# Pairing a minibinder with a nucleotidyltransferase strand

The target was a bacterial protein of the nucleotidyltransferase family. Its binding site combined an exposed beta strand, a neighboring hydrophobic patch and a loop bearing a tyrosine.

Target sequence: MQLPKDWREFIELLNSNEVDFLIVGGVAVAWHGHPRFTSDIDILVRPTSANAECVIQALRQFGFAQLELTPDDINQPDQIIQLGYPPNQIDLLTSISGVDFDDAWAARVEGEIDGVRAKFIGFDDLIRNKESTGRGKDFGDASVLRERRRIE

Starting minibinder, 90 residues: MKKYYFLFLEKKGDDNPALAVVSDDGKIFPGNIPLSSFSKLSSEELKNYKISIKEVYEKDGKLYIVFEDSNGDKYELYIKDGKISEPEKL

Predicted complex (target, then binder):
């Protein structure tokens, strides 16, 4: 899977700043073997002040050095930072439905996407997340992922 | 052409999320998106209300930003001379 330049550059910045992050959402679905069209990348970050400081450094290096961002902007559950716009939008999330960060972190899968090292939500946690949102699109994704597991 | 970076800070239930547009030469165009001016939202609707940037384009010296909300409604504002316009429902 080939990434837009902005996504690739941002993931590299998350790595270099040692951010605890997991790729989730549609890109994670595609990476786990169910290709689908997606116009954004969803990145779950550990909701702690220490990790938020690392995220802020990555944001500064990405082009936001002149903003007065603080850890309070991304250090608690239910926060979102949206960068850019479709088809290259990046979403930073502090929580996702149905999945606790520490559990997802322990079950994470480390790999590569378009030659960039990244950390991904685990297969089972991805299914759990998709089943918990209540959206028909997400139920469809969960069903395809469960079917893929059965035939492997 | 000048490259713009968009950052939209959200918190669940916030009716006035922050938007920052940063040019690649470092100029900042801060503002807030007054969601209550877009639609009359109940407390329950605001709790689950989301808005995101759908489209950006330049025309006649203005940088237009089109938003789409979780109800499927679209709104447009523009930036000119360092100022953000009031949003207009499309």
């Amino acid at each position: 899977m080939q990434l837009p330049k902005d996504w690739r550059e941002f993931i590299e910045l998350l790595n270099s700043n040692e951010v605890d992050f997991l790729i989730v959402g549609g890109v994670a679905v595609a990476w786990h073997g169910h290709p689908r069209f997606t116009s954004d990348i969803d990145i779950l970050v550990r909701p702690t002040s220490a990790n938020a400081e690392c995220v802020i450094q990555a944001l500064r290096q990405f082009g936001f050095a002149q903003l007065e961002l603080t850890p309070d902007d991304i250090n608690q559950p239910d926060q979102i930072i949206q960068l850019g716009y479709p088809p290259n939008q990046i979403d930073l999330l502090t929580s996702i439905s149905g999945v606790d960060f520490d559990d997802a972190w322990a079950a994470r899968v480390e790999g590569e996407i378009d030659g960039v090292r990244a950390k991904f939500i685990g297969f089972d946690d991805l299914i759990r997340n998709k089943e918990s949102t209540g959206r028909g699109k997400d139920f469809g994704d969960a069903s395809v992922l469960r079917e893929r597991r059965r035939i492997e | 052409m000048k490259k713009y970076y968009f950052l939209f800070l959200e918190k669940k239930g916030d009716d006035n999320p922050a938007l920052a547009v940063v040019s690649d030469d470092g100029k900042i165009f801060p503002g807030n998106i007054p969601l209550s001016s877009f639609s009359k939202l109940s407390s329950e609707e605001l709790k689950n209300y989301k808005i995101s940037i759908k489209e950006v384009y330049e025309k006649d010296g203005k940088l237009y930003i089109v938003f789409e909300d979780s109800n499927g409604d679209k709104y447009e504002l523009y930036i000119k001379d360092g100022k953000i316009s009031e949003p207009e429902k499309l």

All structures and binding changes described here came from prediction, not from experiment.

The binder's first strand lay alongside the target's, with binder residues 6, 8, 10 and 12 forming backbone hydrogen bonds to target Gly84, Gln82, Ile80 and Asp78, respectively. Its second and third strands covered the patch around target Phe64 and Leu67, and its fourth reached target Tyr85. Each design was built from and compared with the reference, meaning the best design so far, initially the starting sequence.

## The paired strands and their neighbors

Phe6Ile, in the binder's first strand, was predicted to weaken binding. Phe6 had rested against target Gly84 and Tyr85, and with isoleucine there the binder could not be placed reliably. A flat ring may have suited this loop better than a short, branched side chain.

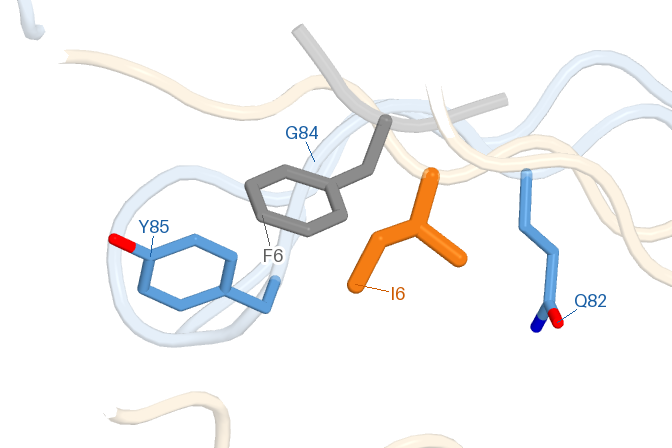
Phe6Ile near target Gln82, Gly84 and Tyr85, with the old side chain in gray, the new one in orange and target residues in blue. Each close-up shows one of several predicted models, with close polar atoms joined by dashes; the text goes by what most predictions agree on, which may be fewer bonds.

Ile51Thr, in the fourth strand, scored below the reference. Ile51 had only grazed target Gln82, yet the variant's position on the target became uncertain. So slight a contact did not explain the result, though a smaller, polar residue might have loosened the binder's own packing.

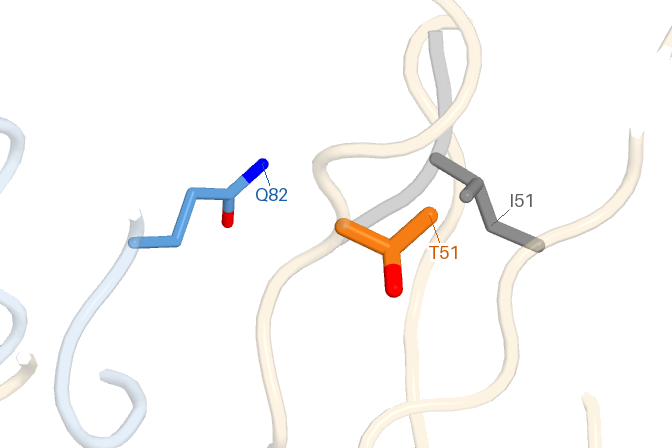
Ile51Thr beside target Gln82, with the variant laid onto the earlier design's pose.

Together, Phe8Leu and Glu10Gln were predicted to improve binding greatly, and this design became the reference. Both first-strand positions kept their backbone bonds, to target Gln82 and Ile80, so the contacts offered no clear cause. Leucine may have fitted more easily than a ring, or glutamine may have helped by removing a negative charge near an acidic part of the target. Neither mutation was tested alone.

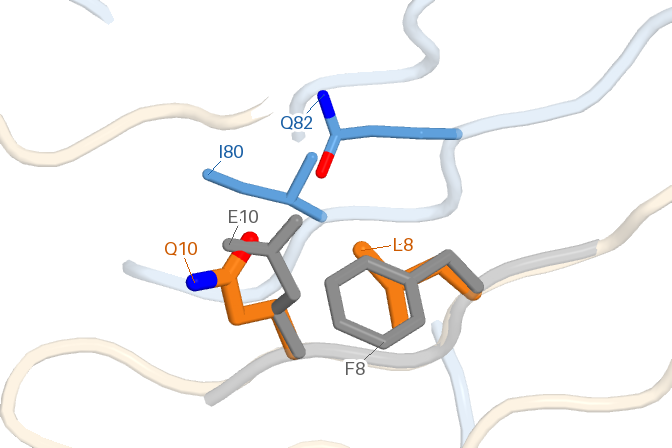
Phe8Leu and Glu10Gln with target Ile80 and Gln82.

The design carrying Gln10Tyr and Lys11Asn was expected to be a weaker binder than the new reference. Tyr10 kept the backbone bond, lay against target Ile80 and Gln82, and hydrogen-bonded to the latter. Asn11 bonded to target Gln79, which Lys11 had only brushed. Elsewhere, binder Lys12 gained contact with target Ile80, while binder Leu7 lost target Leu67. Added contacts were no guarantee of a better design.

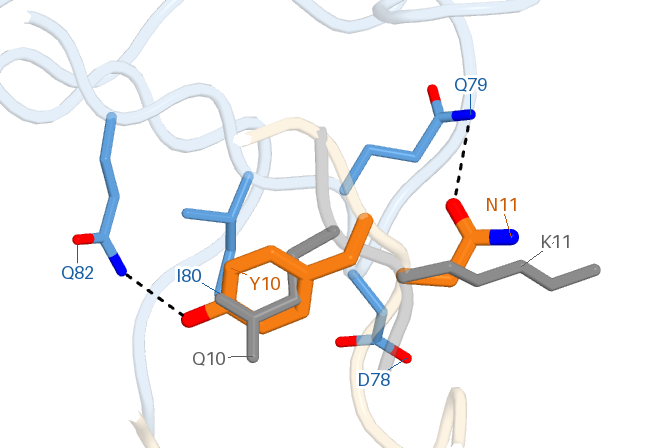
Gln10Tyr and Lys11Asn with target Asp78, Gln79, Ile80 and Gln82.

Leu7Lys with Lys54Met was predicted to impair binding severely. Binder Leu7 had nestled among target Phe64, Leu67, Leu69, Ile81 and Leu83, whereas Lys54, on the fourth strand, had hardly reached target Pro86. No dependable arrangement of the complex remained. Putting a charge into the hydrophobic patch was the likelier cause, since burying lysine strips away the water that stabilizes it.

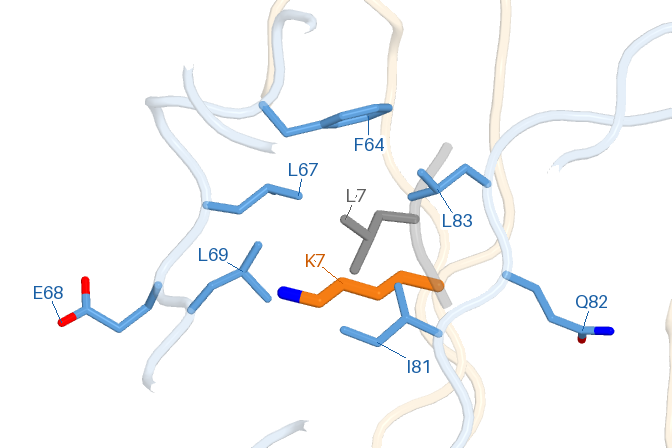
Leu7Lys among target Phe64, Leu67, Leu69, Ile81 and Leu83.

Combining Phe6Ile with Leu8Tyr gave a design that scored far below the reference. In that reference, binder Phe6 contacted target Gln82, Leu83, Gly84, Pro86 and Gln89, and binder Leu8 paired with the backbone of target Gln82. The variant had no convincing placement. Phe6Ile had already been unfavorable alone, and returning a bulky ring to position 8 may have added to the cost.

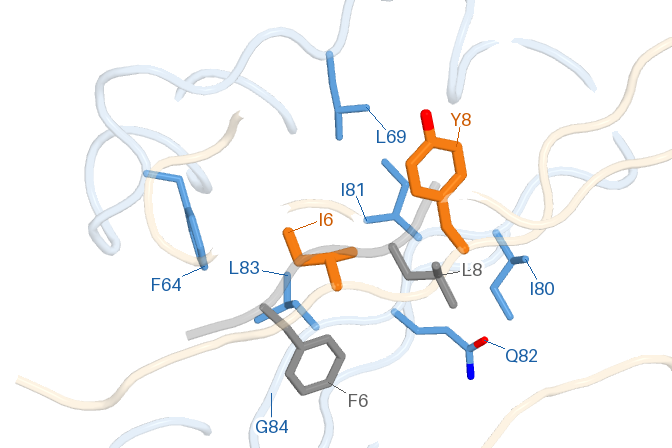
Phe6Ile and Leu8Tyr with target Phe64, Leu69 and the stretch from Ile80 to Gly84.

## The rim of the hydrophobic patch

Tyr5Lys and Lys11Asn, at opposite ends of the first strand, were predicted to strengthen binding, and both were carried into the next reference. Tyr5 had touched target Phe64 and Tyr85. Lys5 instead lay along target Gly63 and Phe64, plausibly using its hydrocarbon stem while its charge stayed in water. Asn11 again hydrogen-bonded to target Gln79. That bond had also appeared in a lower-scoring design, and the gain could not be assigned to either mutation.

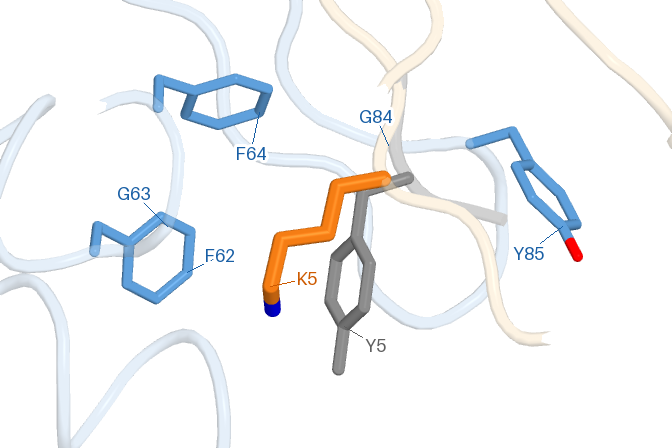
Tyr5Lys near target Phe62, Gly63, Phe64 and Tyr85.

With the reversion Asn11Lys and the second-strand mutation Ala18Leu, the binder was predicted to bind more weakly. Lys11 gave up the bond to target Gln79 and only skimmed target Asp73, while neither residue at position 18 made lasting contact with the target. Among other shifts, target Tyr85 traded binder Phe6 for Lys3 and Lys5, and binder Ile53 lost its backbone bond to target Gln82. Either mutation could have been responsible.

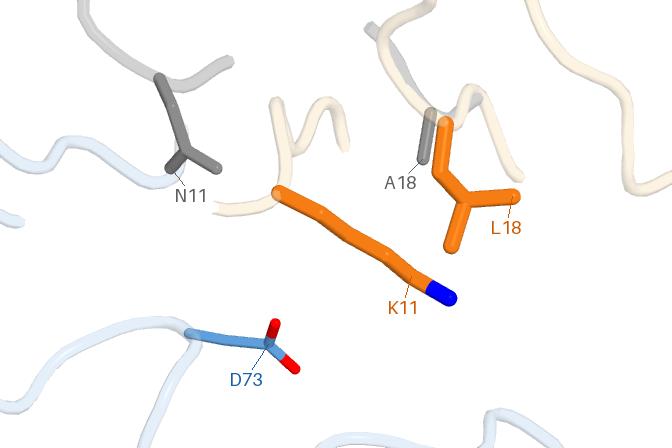
Asn11Lys and Ala18Leu with target Asp73, the old binder laid onto the new pose.

A much weaker binder was expected from Phe6Leu plus Ala20Leu. Leu6 preserved the backbone bond to target Gly84 but lost the ring's contact with target Tyr85. On the second strand, Ala20 had sat against target Leu67, which the larger Leu20 scarcely met. The pair suggested that shape mattered in addition to hydrophobicity, although their effects could not be separated.

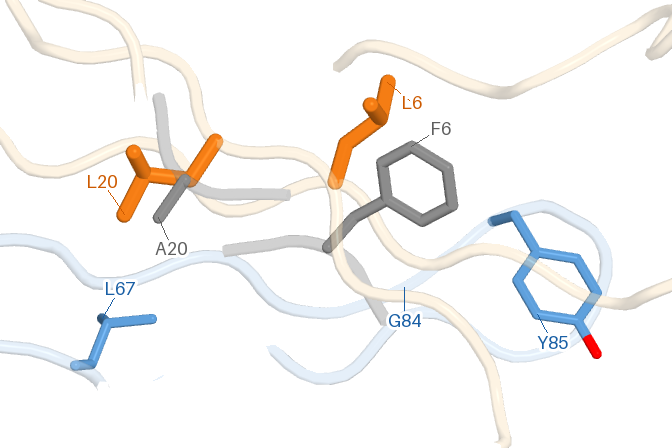
Phe6Leu and Ala20Leu with target Leu67, Gly84 and Tyr85.

Lys5Ile with Ala20Asp scored below the reference. Ile5 still met target Gly63 and Phe64, Asp20 still met target Leu67, and binder Leu7 even gained target Leu69. With the partners retained, the cost may have been chemical, as a carboxylate now pressed against a leucine. Losing the charge at position 5 could also have mattered.

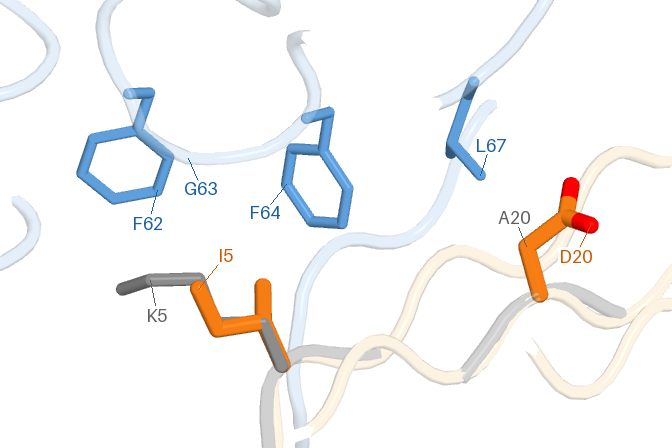
Lys5Ile and Ala20Asp with target Phe62, Gly63, Phe64 and Leu67.

Ala18Leu on its own was predicted to impair binding. Neither side chain engaged the target consistently, so the effect was presumably indirect. Binder Lys5 shifted from target Gly63 toward Phe62 and Tyr85, binder Phe6 lost target Tyr85, and binder Leu7 lost target Leu83. The extra bulk may have altered how the sheet sat. It also meant that the earlier setback with Asn11Lys could not establish the value of Asn11.

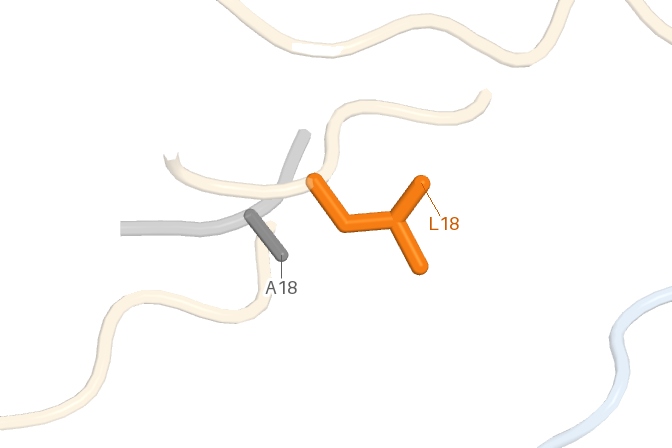
Ala18Leu, with no target residue close enough to be drawn.

## The flanks of the sheet and the tyrosine loop

Lys12Arg and Ile53Ser were predicted to weaken binding sharply. In the loop after the first strand, Arg12 reproduced lysine's backbone bond and contact with target Asp78. The visible change lay on the fourth strand, where Ile53 had leaned on target Gln82 and Tyr85 and bonded to Gln82 through its backbone. Ser53 replaced all this with a hydrogen bond to the backbone of target Gly84, probably a poor exchange for the lost nonpolar surface.

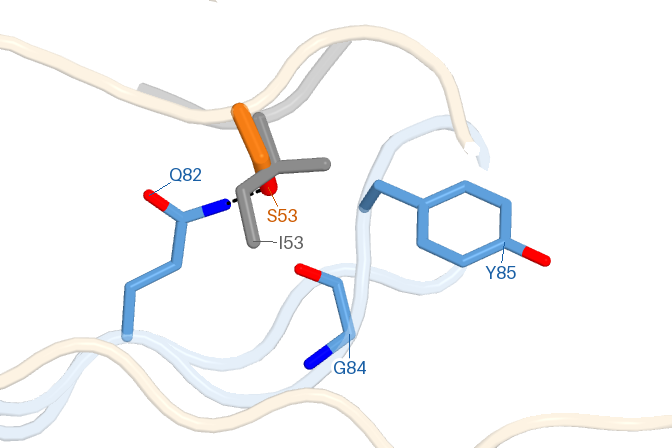
Ile53Ser near target Gln82, Gly84 and Tyr85.

The design with Ile28Lys and Ser52Lys was predicted to bind far more weakly. Ile28, on the third strand, had covered target Gln66 and Leu67, but Lys28 hardly engaged them. Binder position 52 stayed marginal, moving from target Gln82 toward Asp40 and Gln89. Binder Phe6 also slid from target Tyr85 toward Leu83 and Gly84. Uncovering the hydrophobic patch was a plausible cause, though not an isolated one.

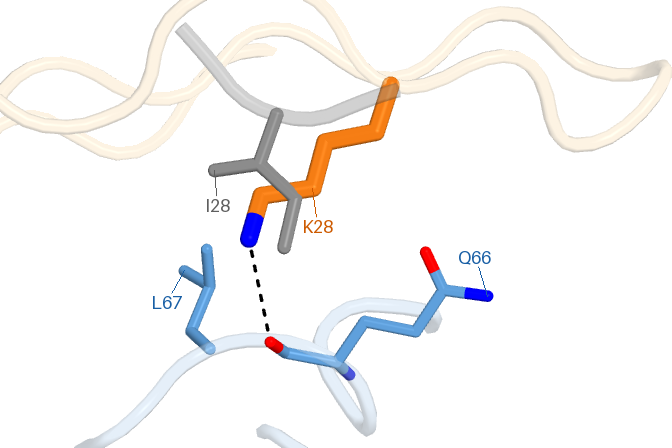
Ile28Lys beside target Gln66 and Leu67.

Phe6Tyr with Leu8Val left predicted binding about unchanged, and the reference was kept. Both backbone bonds survived. Tyr6 spread across target Leu83 through Pro86 and hydrogen-bonded to the backbone of target Asn88, while binder Lys5 gained bonds to target Phe62 and Tyr85. However, binder Asn11 lost its bond to target Gln79, and binder Ile53 let go of target Gln82. The gains and losses may have canceled.

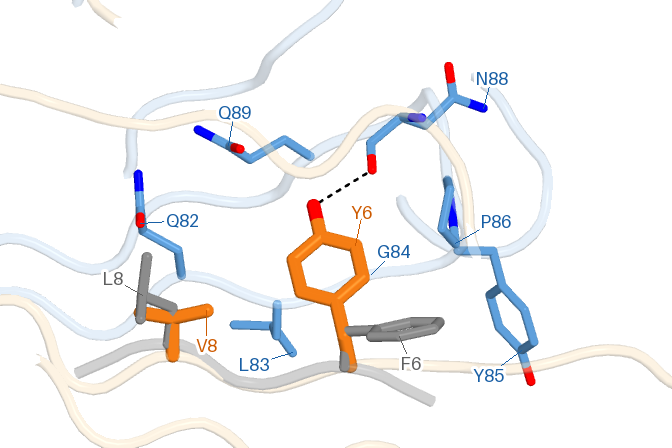
Phe6Tyr and Leu8Val with target Gln82 through Pro86, Asn88 and Gln89.

Lys50Val, alone on the fourth strand, was predicted to improve binding and was kept. Both lysine and valine made only glancing contact with target Ile80, so no new interaction at this position explained the gain. Valine favors beta structure and may have steadied the strand.

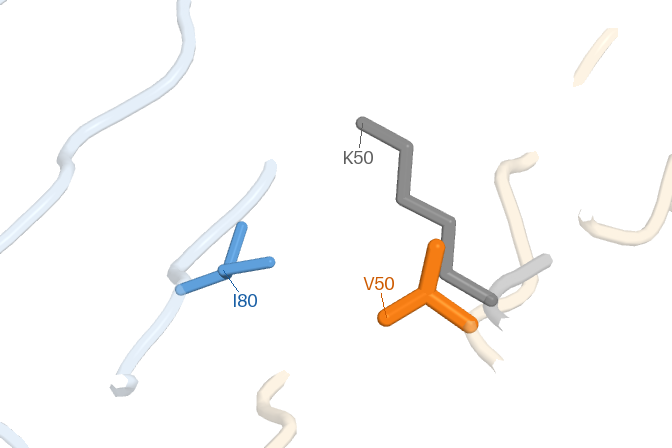
Lys50Val beside target Ile80.

## The interface as a whole

The best design combined Tyr5Lys, Phe8Leu, Glu10Gln, Lys11Asn and Lys50Val, and was predicted to bind far more tightly than the start, with a confidently modelled interface.

Final sequence: MKKYKFLLLQNKGDDNPALAVVSDDGKIFPGNIPLSSFSKLSSEELKNYVISIKEVYEKDGKLYIVFEDSNGDKYELYIKDGKISEPEKL

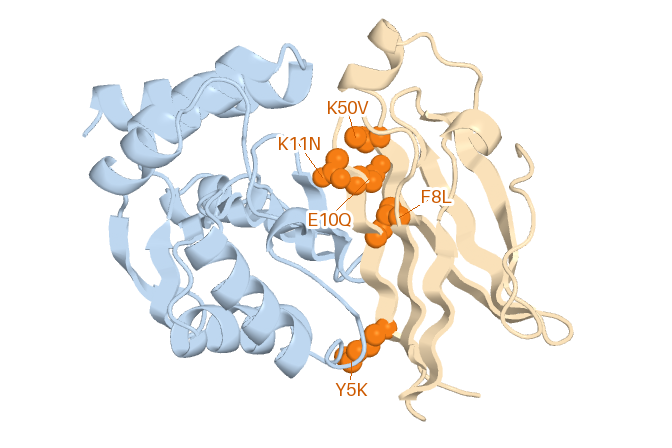
The final complex, with the target in pale blue, the binder in pale orange and the side chains that differ from the start as orange spheres.

The predictions favored a binder whose residues 6, 8, 10 and 12 paired with the target backbone between Asp78 and Gly84, supported by hydrophobic side chains. Binder Leu7, a small Ala20, Val22 and Ile28 covered the patch around target Phe64 and Leu67. An aromatic ring at binder position 6, along with Ile53 and Val56, met target Tyr85.

The higher-scoring binders also had a compact aliphatic residue at 8, lysine at 5 and neutral amides at 10 and 11, though these preferences came only from paired mutations. Single mutations supported alanine over leucine at 18, valine over lysine at 50 and isoleucine over threonine at 51, despite little direct contact with the target.

The predictions argued against an aliphatic replacement for the ring at binder position 6. On the less direct evidence of paired mutations, they also disfavored charges at 7, 20 and 28, large rings at 8 and 10, extra bulk at 20 and a small polar residue at 53.